The target is a CYTH domain-containing protein.

Target sequence: MPRNVEIKAKVADPENLIKNAKLLAGDDGIITEQEDTFFNAPNGRLKLRNIKGEQSVLIHYNRPDQEGPKLSDFHTATVDDVEAMKIVLTDALGVKGVVKKSRLLIMLGQTRIHIDDVHGLGHFMELEVMLQDDQSVEDGQKIAEEIMDKLDISSSELLDCAYTDMILKNK

Starting minibinder sequence: QSVLKMFAVRVGNEVVIKFDNGKIALLEIEGNKYRLYLWEDGEFVEVDSSEFSEEELDLIDEYI

The predicted pose of the binder on its target:
Amino acid sequence: MPRNVEIKAKVADPENLIKNAKLLAGDDGIITEQEDTFFNAPNGRLKLRNIKGEQSVLIHYNRPDQEGPKLSDFHTATVDDVEAMKIVLTDALGVKGVVKKSRLLIMLGQTRIHIDDVHGLGHFMELEVMLQDDQSVEDGQKIAEEIMDKLDISSSELLDCAYTDMILKNK
Amino acid sequence: QSVLKMFAVRVGNEVVIKFDNGKIALLEIEGNKYRLYLWEDGEFVEVDSSEFSEEELDLIDEYI
């Protein structure tokens, strides 16, 4: 059974969102930094994800393509020495690109509010509603709707599109 | 300006993503494998990555 309901949306006014989230939660939150380094790989895509204070990982994945099976593989390996791994892979393969983001985490009861500054791509909000054992996916969506209203963010997209019904019905 | 350009909902191993062009994708993750679907005429149809732009695939990749 699902443990959470996660909502992600691009945000145009991050300063107002940050202010409202801190006031709503009564907490200034915690900022973390993430760096994804993408390497040139002869097959598939290869990225090294470094999240400060968390376990770094190296991820290899394929995208479904017309020539192969639509089911695509991905594999994740933990990396203890991310800086050394970055040097090894940079020297071996070269860097294709780097994506950096700053994440503000604010805890509000059973919900994690993430406000991300993805450098060069803009700002995003994530709401992660951790479901209690007696709560449905629909209950989680309603919690997210209420929080969006309190954050002064339109919940019309969540209300107008039946995302959770699409997920539940697709079996 | 607070116009949402993409919106996604994740429940467990499934993610529904609506892009700003109106296209709706489903990402289904099972173990170390995943599938992509498009919402067409009231149901999801399994497709490959050629149905998506590079920008759309970059957003999908964030879940891998």

All structures and outcomes described here come from computational prediction, and none has been measured.

## Round 1: Leu57 to Trp

The helix edit Leu57 to Trp is predicted to weaken binding, so the starting sequence remains the working design. Leu57 rests against target Arg63, and Trp also reaches target Pro64. Elsewhere, binder Phe7 and Lys18 lose their packing against target Glu157, suggesting that the bulky ring is accommodated at a cost to distant contacts.

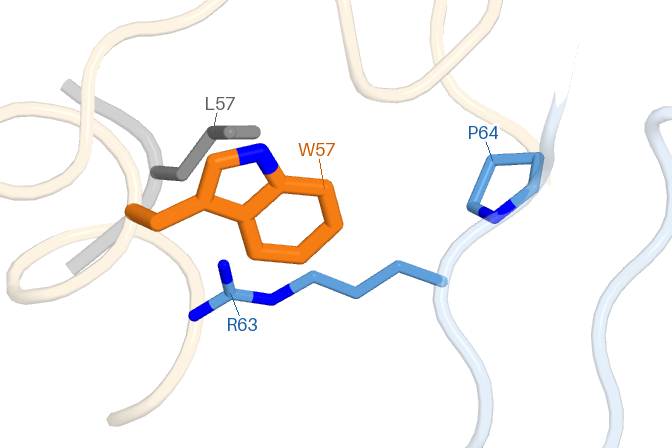
Leu57 to Trp, with the old side chain in gray, the new one in orange, and target Arg63 and Pro64 in blue. The close-ups each come from a single predicted structure, whose polar contacts are dashed; the text goes by what most predictions agree on, which may be fewer bonds.

## Round 2: Leu4 to His and Asn32 to Asp

With Leu4 to His and Asn32 to Asp, predicted binding comes out weaker than for the working design. His4 gives up the leucine's contact with target Ala9 and only grazes Lys10. Asp32 keeps the backbone hydrogen bond to target Phe74 but loses the bond to His75. Either edit could be responsible, and neither is kept.

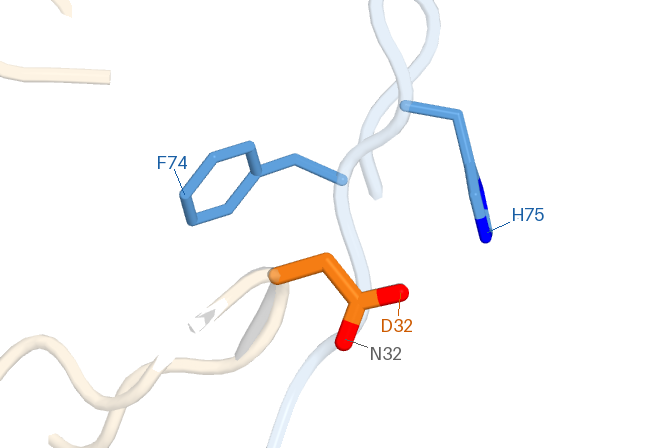
Asn32 to Asp beside target Phe74 and His75.

## Round 3: Ala8 to Gly

The effect of Ala8 to Gly is to reduce predicted binding, and the edit is dropped. Ala8, in the binder's first strand, forms a backbone hydrogen bond with target Lys8, whereas the variant cannot be placed reliably on the target. Glycine's flexibility may destabilize the strand, but there are no contacts to check this against.

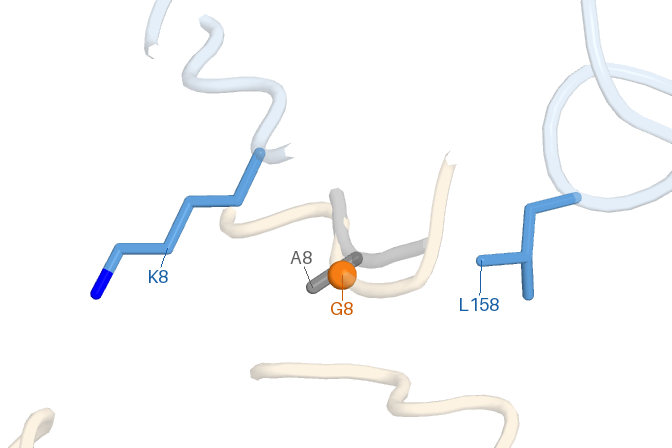
Ala8 to Gly, with target Lys8 and Leu158.

## Round 4: Tyr63 to Arg

Compared with the working design, the binder carrying Tyr63 to Arg shows a gain in predicted affinity, and the edit is carried forward. From the binder's helix, Tyr63 only brushes target Lys8, while Arg forms a salt bridge with target Glu6.

The pose also shifts. Binder Val3 replaces Met6 as the backbone partner of target Lys10, binder Ser2 bonds to the backbone of target Ala12, and binder Leu4 meets target Ile7. The gain may reflect both the new charge pair and the realigned first strand.

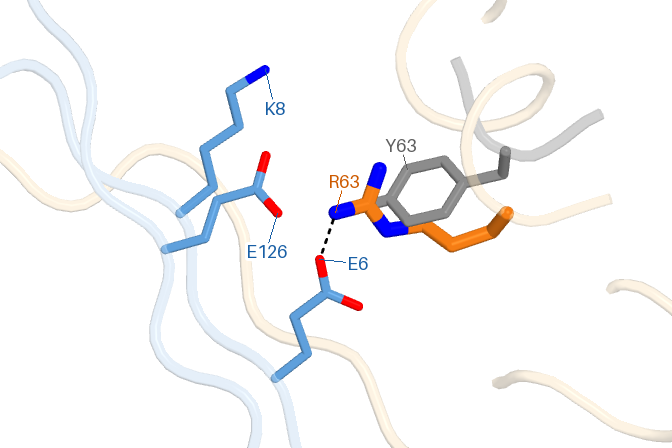
Tyr63 to Arg, with target Glu6, Lys8 and Glu126.

## Round 5: Asn32 to Met

When Asn32 to Met is introduced into the working design, modelled binding is essentially unchanged. This loop position keeps its backbone bond to target Phe74 and trades a hydrogen bond to target His75 for packing against Phe74, which binder Ile29 no longer touches. The changes appear to cancel, and Asn32 stays.

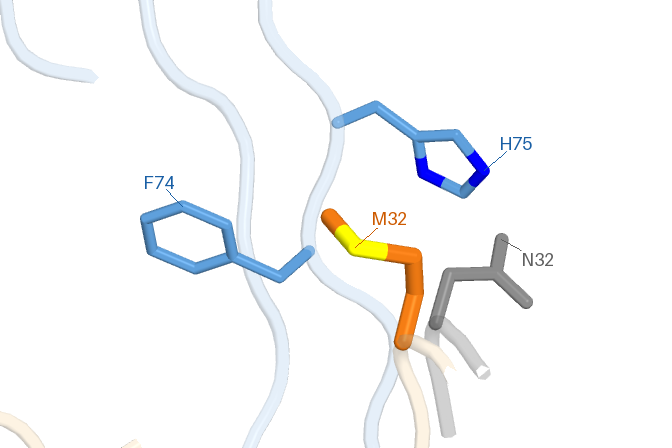
Asn32 to Met beside target Phe74 and His75.

## Round 6: Ile64 to His

The C-terminal edit Ile64 to His leaves predicted binding about as it is and is not adopted. Both side chains lie against target Phe74, so this contact seems to accept an imidazole ring as readily as a branched aliphatic group.

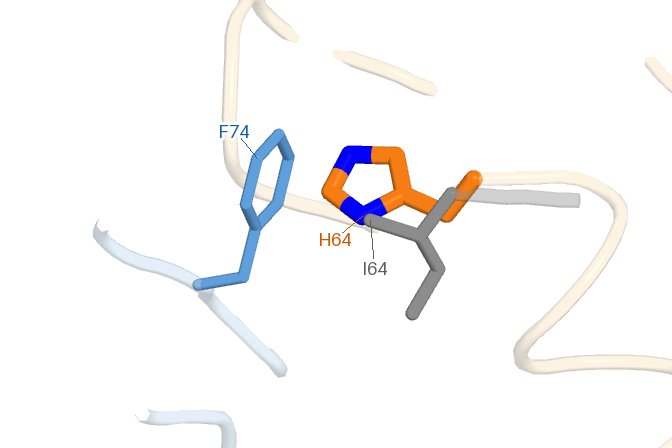
Ile64 to His beside target Phe74.

## Round 7: Ser2 to Ala and Val11 to Glu

With Ser2 to Ala and Val11 to Glu, computed binding comes out stronger, and both edits enter the working design. Ala2 still touches target Ile153 but lacks the serine's hydrogen bonds to target Ala12 and Ser154, and binder Gln1 now pairs with the Ala12 backbone. At the strand's other end, Glu11 turns simple packing against target Arg3 into a salt bridge and also contacts target Val137. That charge pair is a plausible source of the gain, although neither edit is tested alone.

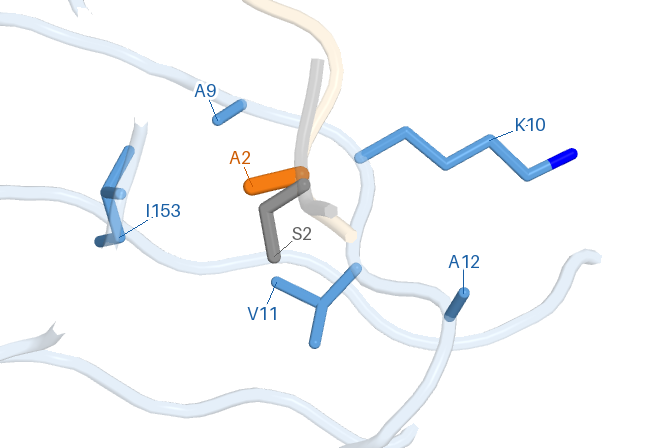
Ser2 to Ala, with target Ala9, Lys10, Val11, Ala12 and Ile153.

## Round 8: Lys5 to Phe

What Lys5 to Phe does to predicted binding is improve it, and the edit is retained. Like the lysine, Phe5 bonds through its backbone to target Lys8 and lies against Ala9 and Lys10, but it adds packing with target Lys8 and Phe124. The ring probably suits the aliphatic stems of these lysines and the neighboring aromatic surface. Removing a positive charge from their vicinity may also help.

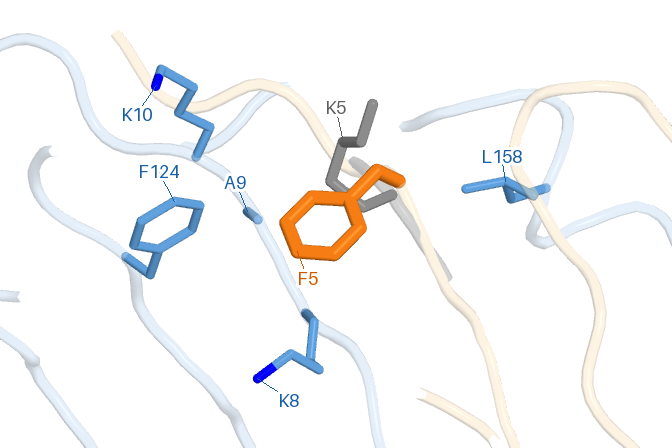
Lys5 to Phe, with target Lys8, Ala9, Lys10, Phe124 and Leu158.

## Round 9: Val16 to Ile

Relative to the working design, the binder carrying Val16 to Ile shows no appreciable change in predicted affinity. Val16, on the second strand, contacts Tyr163 and Ile167 in a target helix, and Ile extends this to Met166. The extra methylene apparently fits without adding much, and Val16 is left in place.

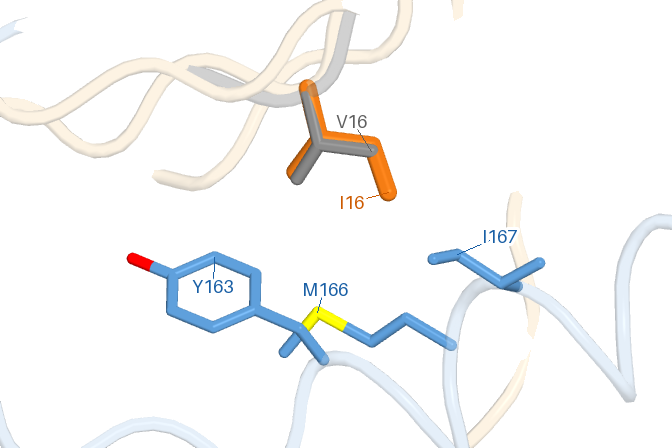
Val16 to Ile beside target Tyr163, Met166 and Ile167.

## Round 10: Asn32 to Asp

When Asn32 to Asp is introduced alone, predicted binding is weakened, and the edit is rejected. The hydrogen bonds to target Phe74 and His75 survive, but the new carboxylate sits close to target Asp73. Since uncharged Met is tolerated here in round 5, repulsion is the likely explanation. The edit may also have contributed to the loss in round 2, although that comparison predates the shift in pose.

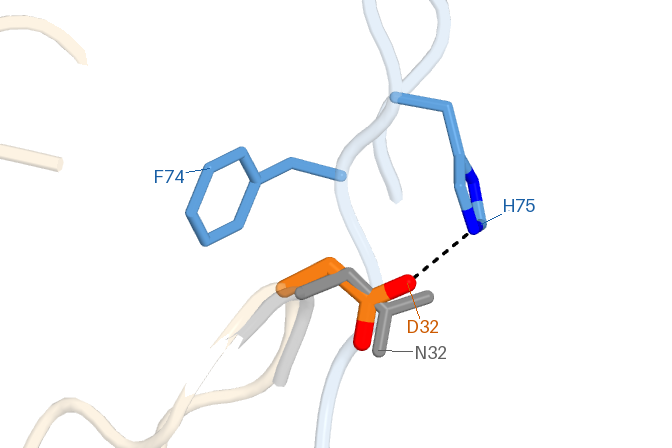
Asn32 to Asp, with target Phe74 and His75.

## Round 11: Gln1 to Glu

The N-terminal edit Gln1 to Glu is expected to leave binding much the same and is not kept. Either residue holds target Ala12 by a backbone hydrogen bond, which presumably depends little on the side chain's charge.

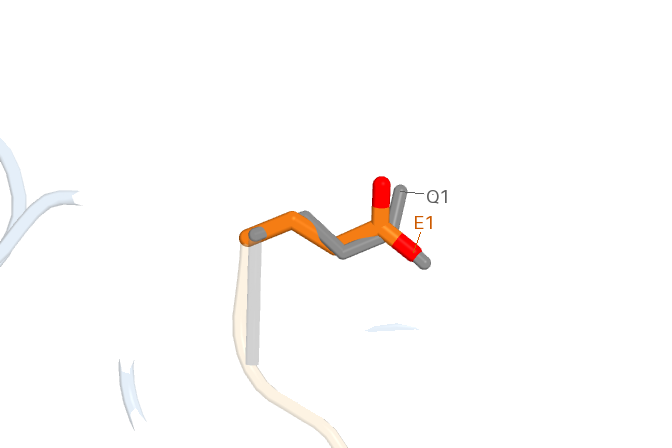
Gln1 to Glu, with no target residue near enough to be drawn.

## Round 12: Phe44 to Val

With Phe44 to Val, modelled binding comes out about equal to that of the working design, which keeps Phe44. From the fifth strand, the ring touches target Met166 and Asn170, while Val touches Ile167 and Asn170. A smaller nonpolar group thus seems sufficient against this part of the target helix.

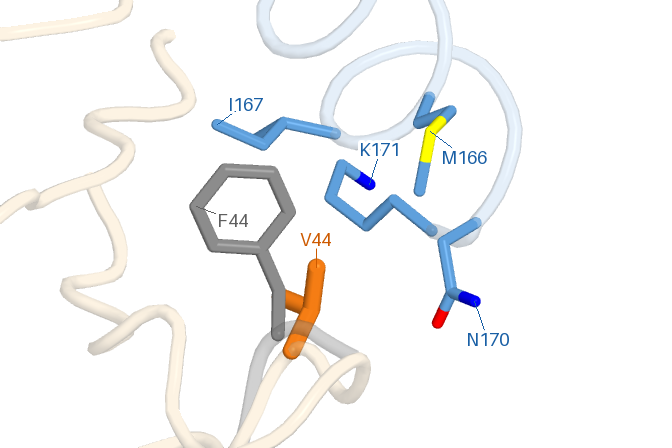
Phe44 to Val, with target Met166, Ile167, Asn170 and Lys171.

## Round 13: Phe5 to Met and Phe7 to Lys

The joint effect of Phe5 to Met and Phe7 to Lys is to reduce predicted binding sharply, and both are discarded. Met5 preserves the contacts of Phe5. Phe7, however, nestles among target Val5, Ile7, Gln141, Leu159 and Tyr163. Of these, Lys retains only Ile7, while reaching target Leu158 and the Glu157 backbone. Placing a charge in this largely hydrophobic site is the likelier cause, though the round does not separate the edits.

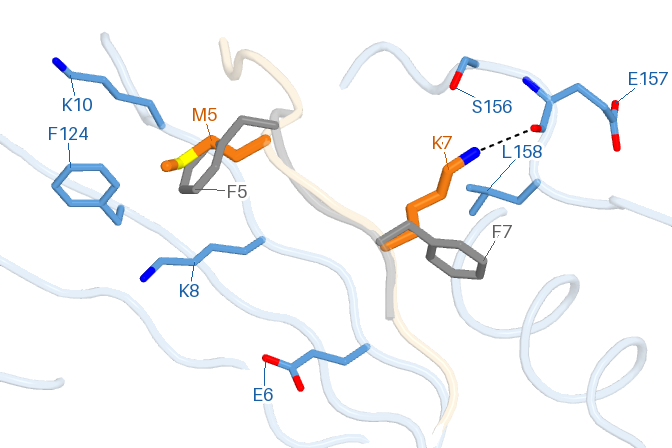
Phe7 to Lys and Phe5 to Met, with target Glu6, Lys8, Lys10, Phe124, Ser156, Glu157 and Leu158.

## Round 14: Val3 to Ala and Arg63 to Leu

Compared with the working design, the binder carrying Val3 to Ala and Arg63 to Leu shows a large loss of predicted affinity, and neither edit is kept. Ala3 maintains the backbone bond to target Lys10. Leu63 cannot form the salt bridge with target Glu6 and scarcely reaches it, and binder Asp58 and Asp61 lose their bridges to target Arg45. Disrupted charge pairing along the binder's helix could explain the result, but alanine's lower strand propensity may contribute.

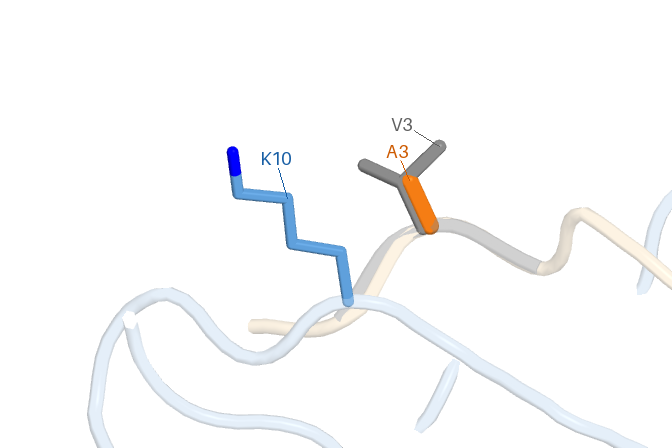
Val3 to Ala beside target Lys10.

## Round 15: Ala8 to Tyr

When Ala8 to Tyr is introduced, computed binding is greatly weakened, so Ala8 remains. Tyr keeps the backbone bond to target Glu6, this position's partner in the shifted pose, and adds packing against it. Binder Met6 meanwhile loses its packing with target Glu6 and Lys8. The ring may crowd its strand neighbor, although the contacts do not fully explain so large a loss.

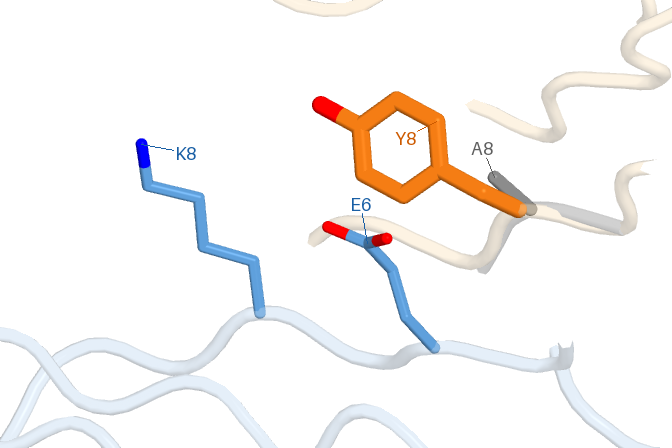
Ala8 to Tyr beside target Glu6 and Lys8.

## Round 16: Leu4 to Glu

The first-strand edit Leu4 to Glu weakens predicted binding and is set aside. Leu4 sits among target Ile7, Ala9, Met148, Ser156 and Leu159, whereas Glu makes only glancing contact with target Lys8 and Ala9. This mostly nonpolar patch probably offers little compensation for stripping water from a carboxylate.

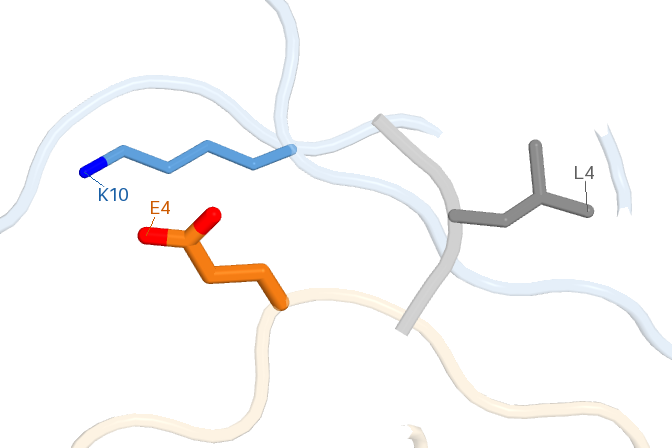
Leu4 to Glu near target Lys10, with the old binder superimposed on the new pose.

## Round 17: Leu59 to Val

With Leu59 to Val, predicted binding comes out weaker than for the working design, and Leu59 stays. Leucine reaches from the binder's helix to target Lys8, while valine makes no consistent target contact. Its shorter reach, perhaps together with its lower helix propensity, may account for the loss.

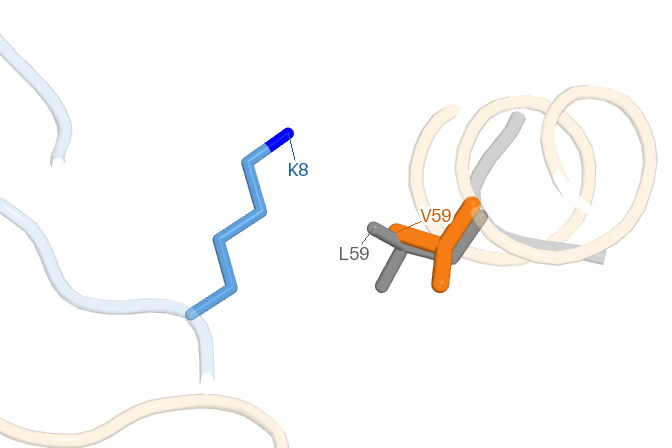
Leu59 to Val, with target Lys8.

## Round 18: Phe5 to Met and Asp61 to Glu

Together, Phe5 to Met and Asp61 to Glu do essentially nothing to predicted binding, and neither is adopted. Met5 again covers target Lys8, Ala9, Lys10 and Phe124. Glu61 preserves the aspartate's salt bridges to target Arg45 and Arg63 and its contacts with target Tyr61. Unless the edits offset each other, both are tolerated, which points further to Lys7 as the liability in round 13.

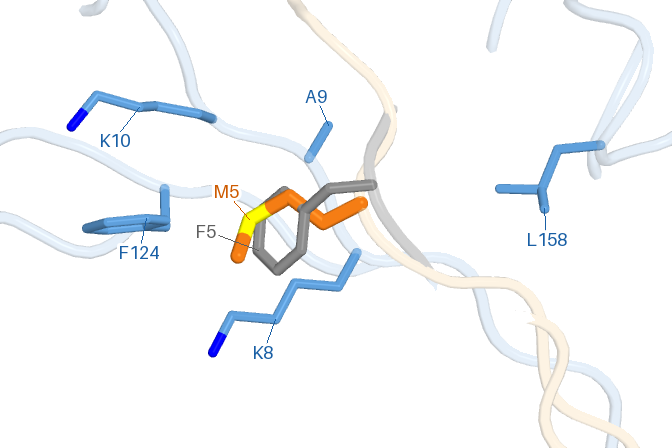
Phe5 to Met, with target Lys8, Ala9, Lys10, Phe124 and Leu158.

## The resulting design

The best design overall is the one from round 8, combining Ser2 to Ala, Lys5 to Phe, Val11 to Glu and Tyr63 to Arg. It is predicted to bind far better than the starting design, and its interface is modelled with confidence.

Final sequence: QAVLFMFAVREGNEVVIKFDNGKIALLEIEGNKYRLYLWEDGEFVEVDSSEFSEEELDLIDERI

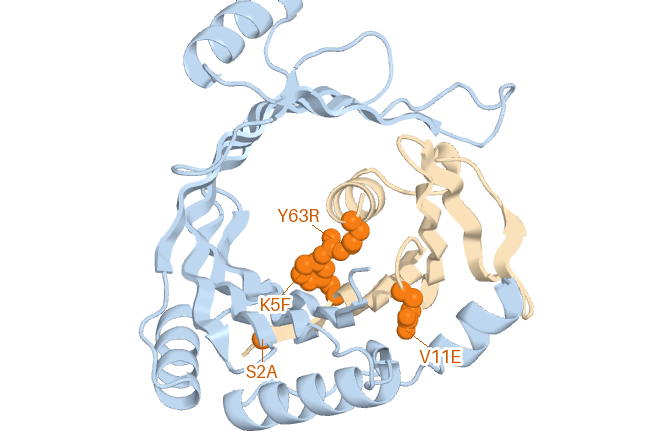
The whole final complex, with the target in pale blue, the binder in pale orange and side chains that differ from the start as orange spheres.

## What the predictions favor

The predictions favor a first strand that pairs with the target's N-terminal backbone and presents hydrophobic side chains: Leu4 toward target Ile7 and Met148, Phe or probably Met at position 5 toward target Phe124, and Phe7 toward target Leu159 and Tyr163. At binder position 8, Ala is preferred to both flexible Gly and bulky Tyr.

Around this core, the favored designs match the target's charges. Binder Arg63 meets target Glu6, binder Glu11 meets target Arg3, and an acidic residue at binder position 61 meets target Arg45 and Arg63. Binder positions 1, 16, 44 and 64 tolerate the alternatives tried, and position 32 accepts uncharged Asn or Met.

The predictions argue against Glu at binder position 4, probably Lys at position 7, an acid at position 32 beside target Asp73, shortening binder Leu59 to Val, and giving up the binder's Arg63.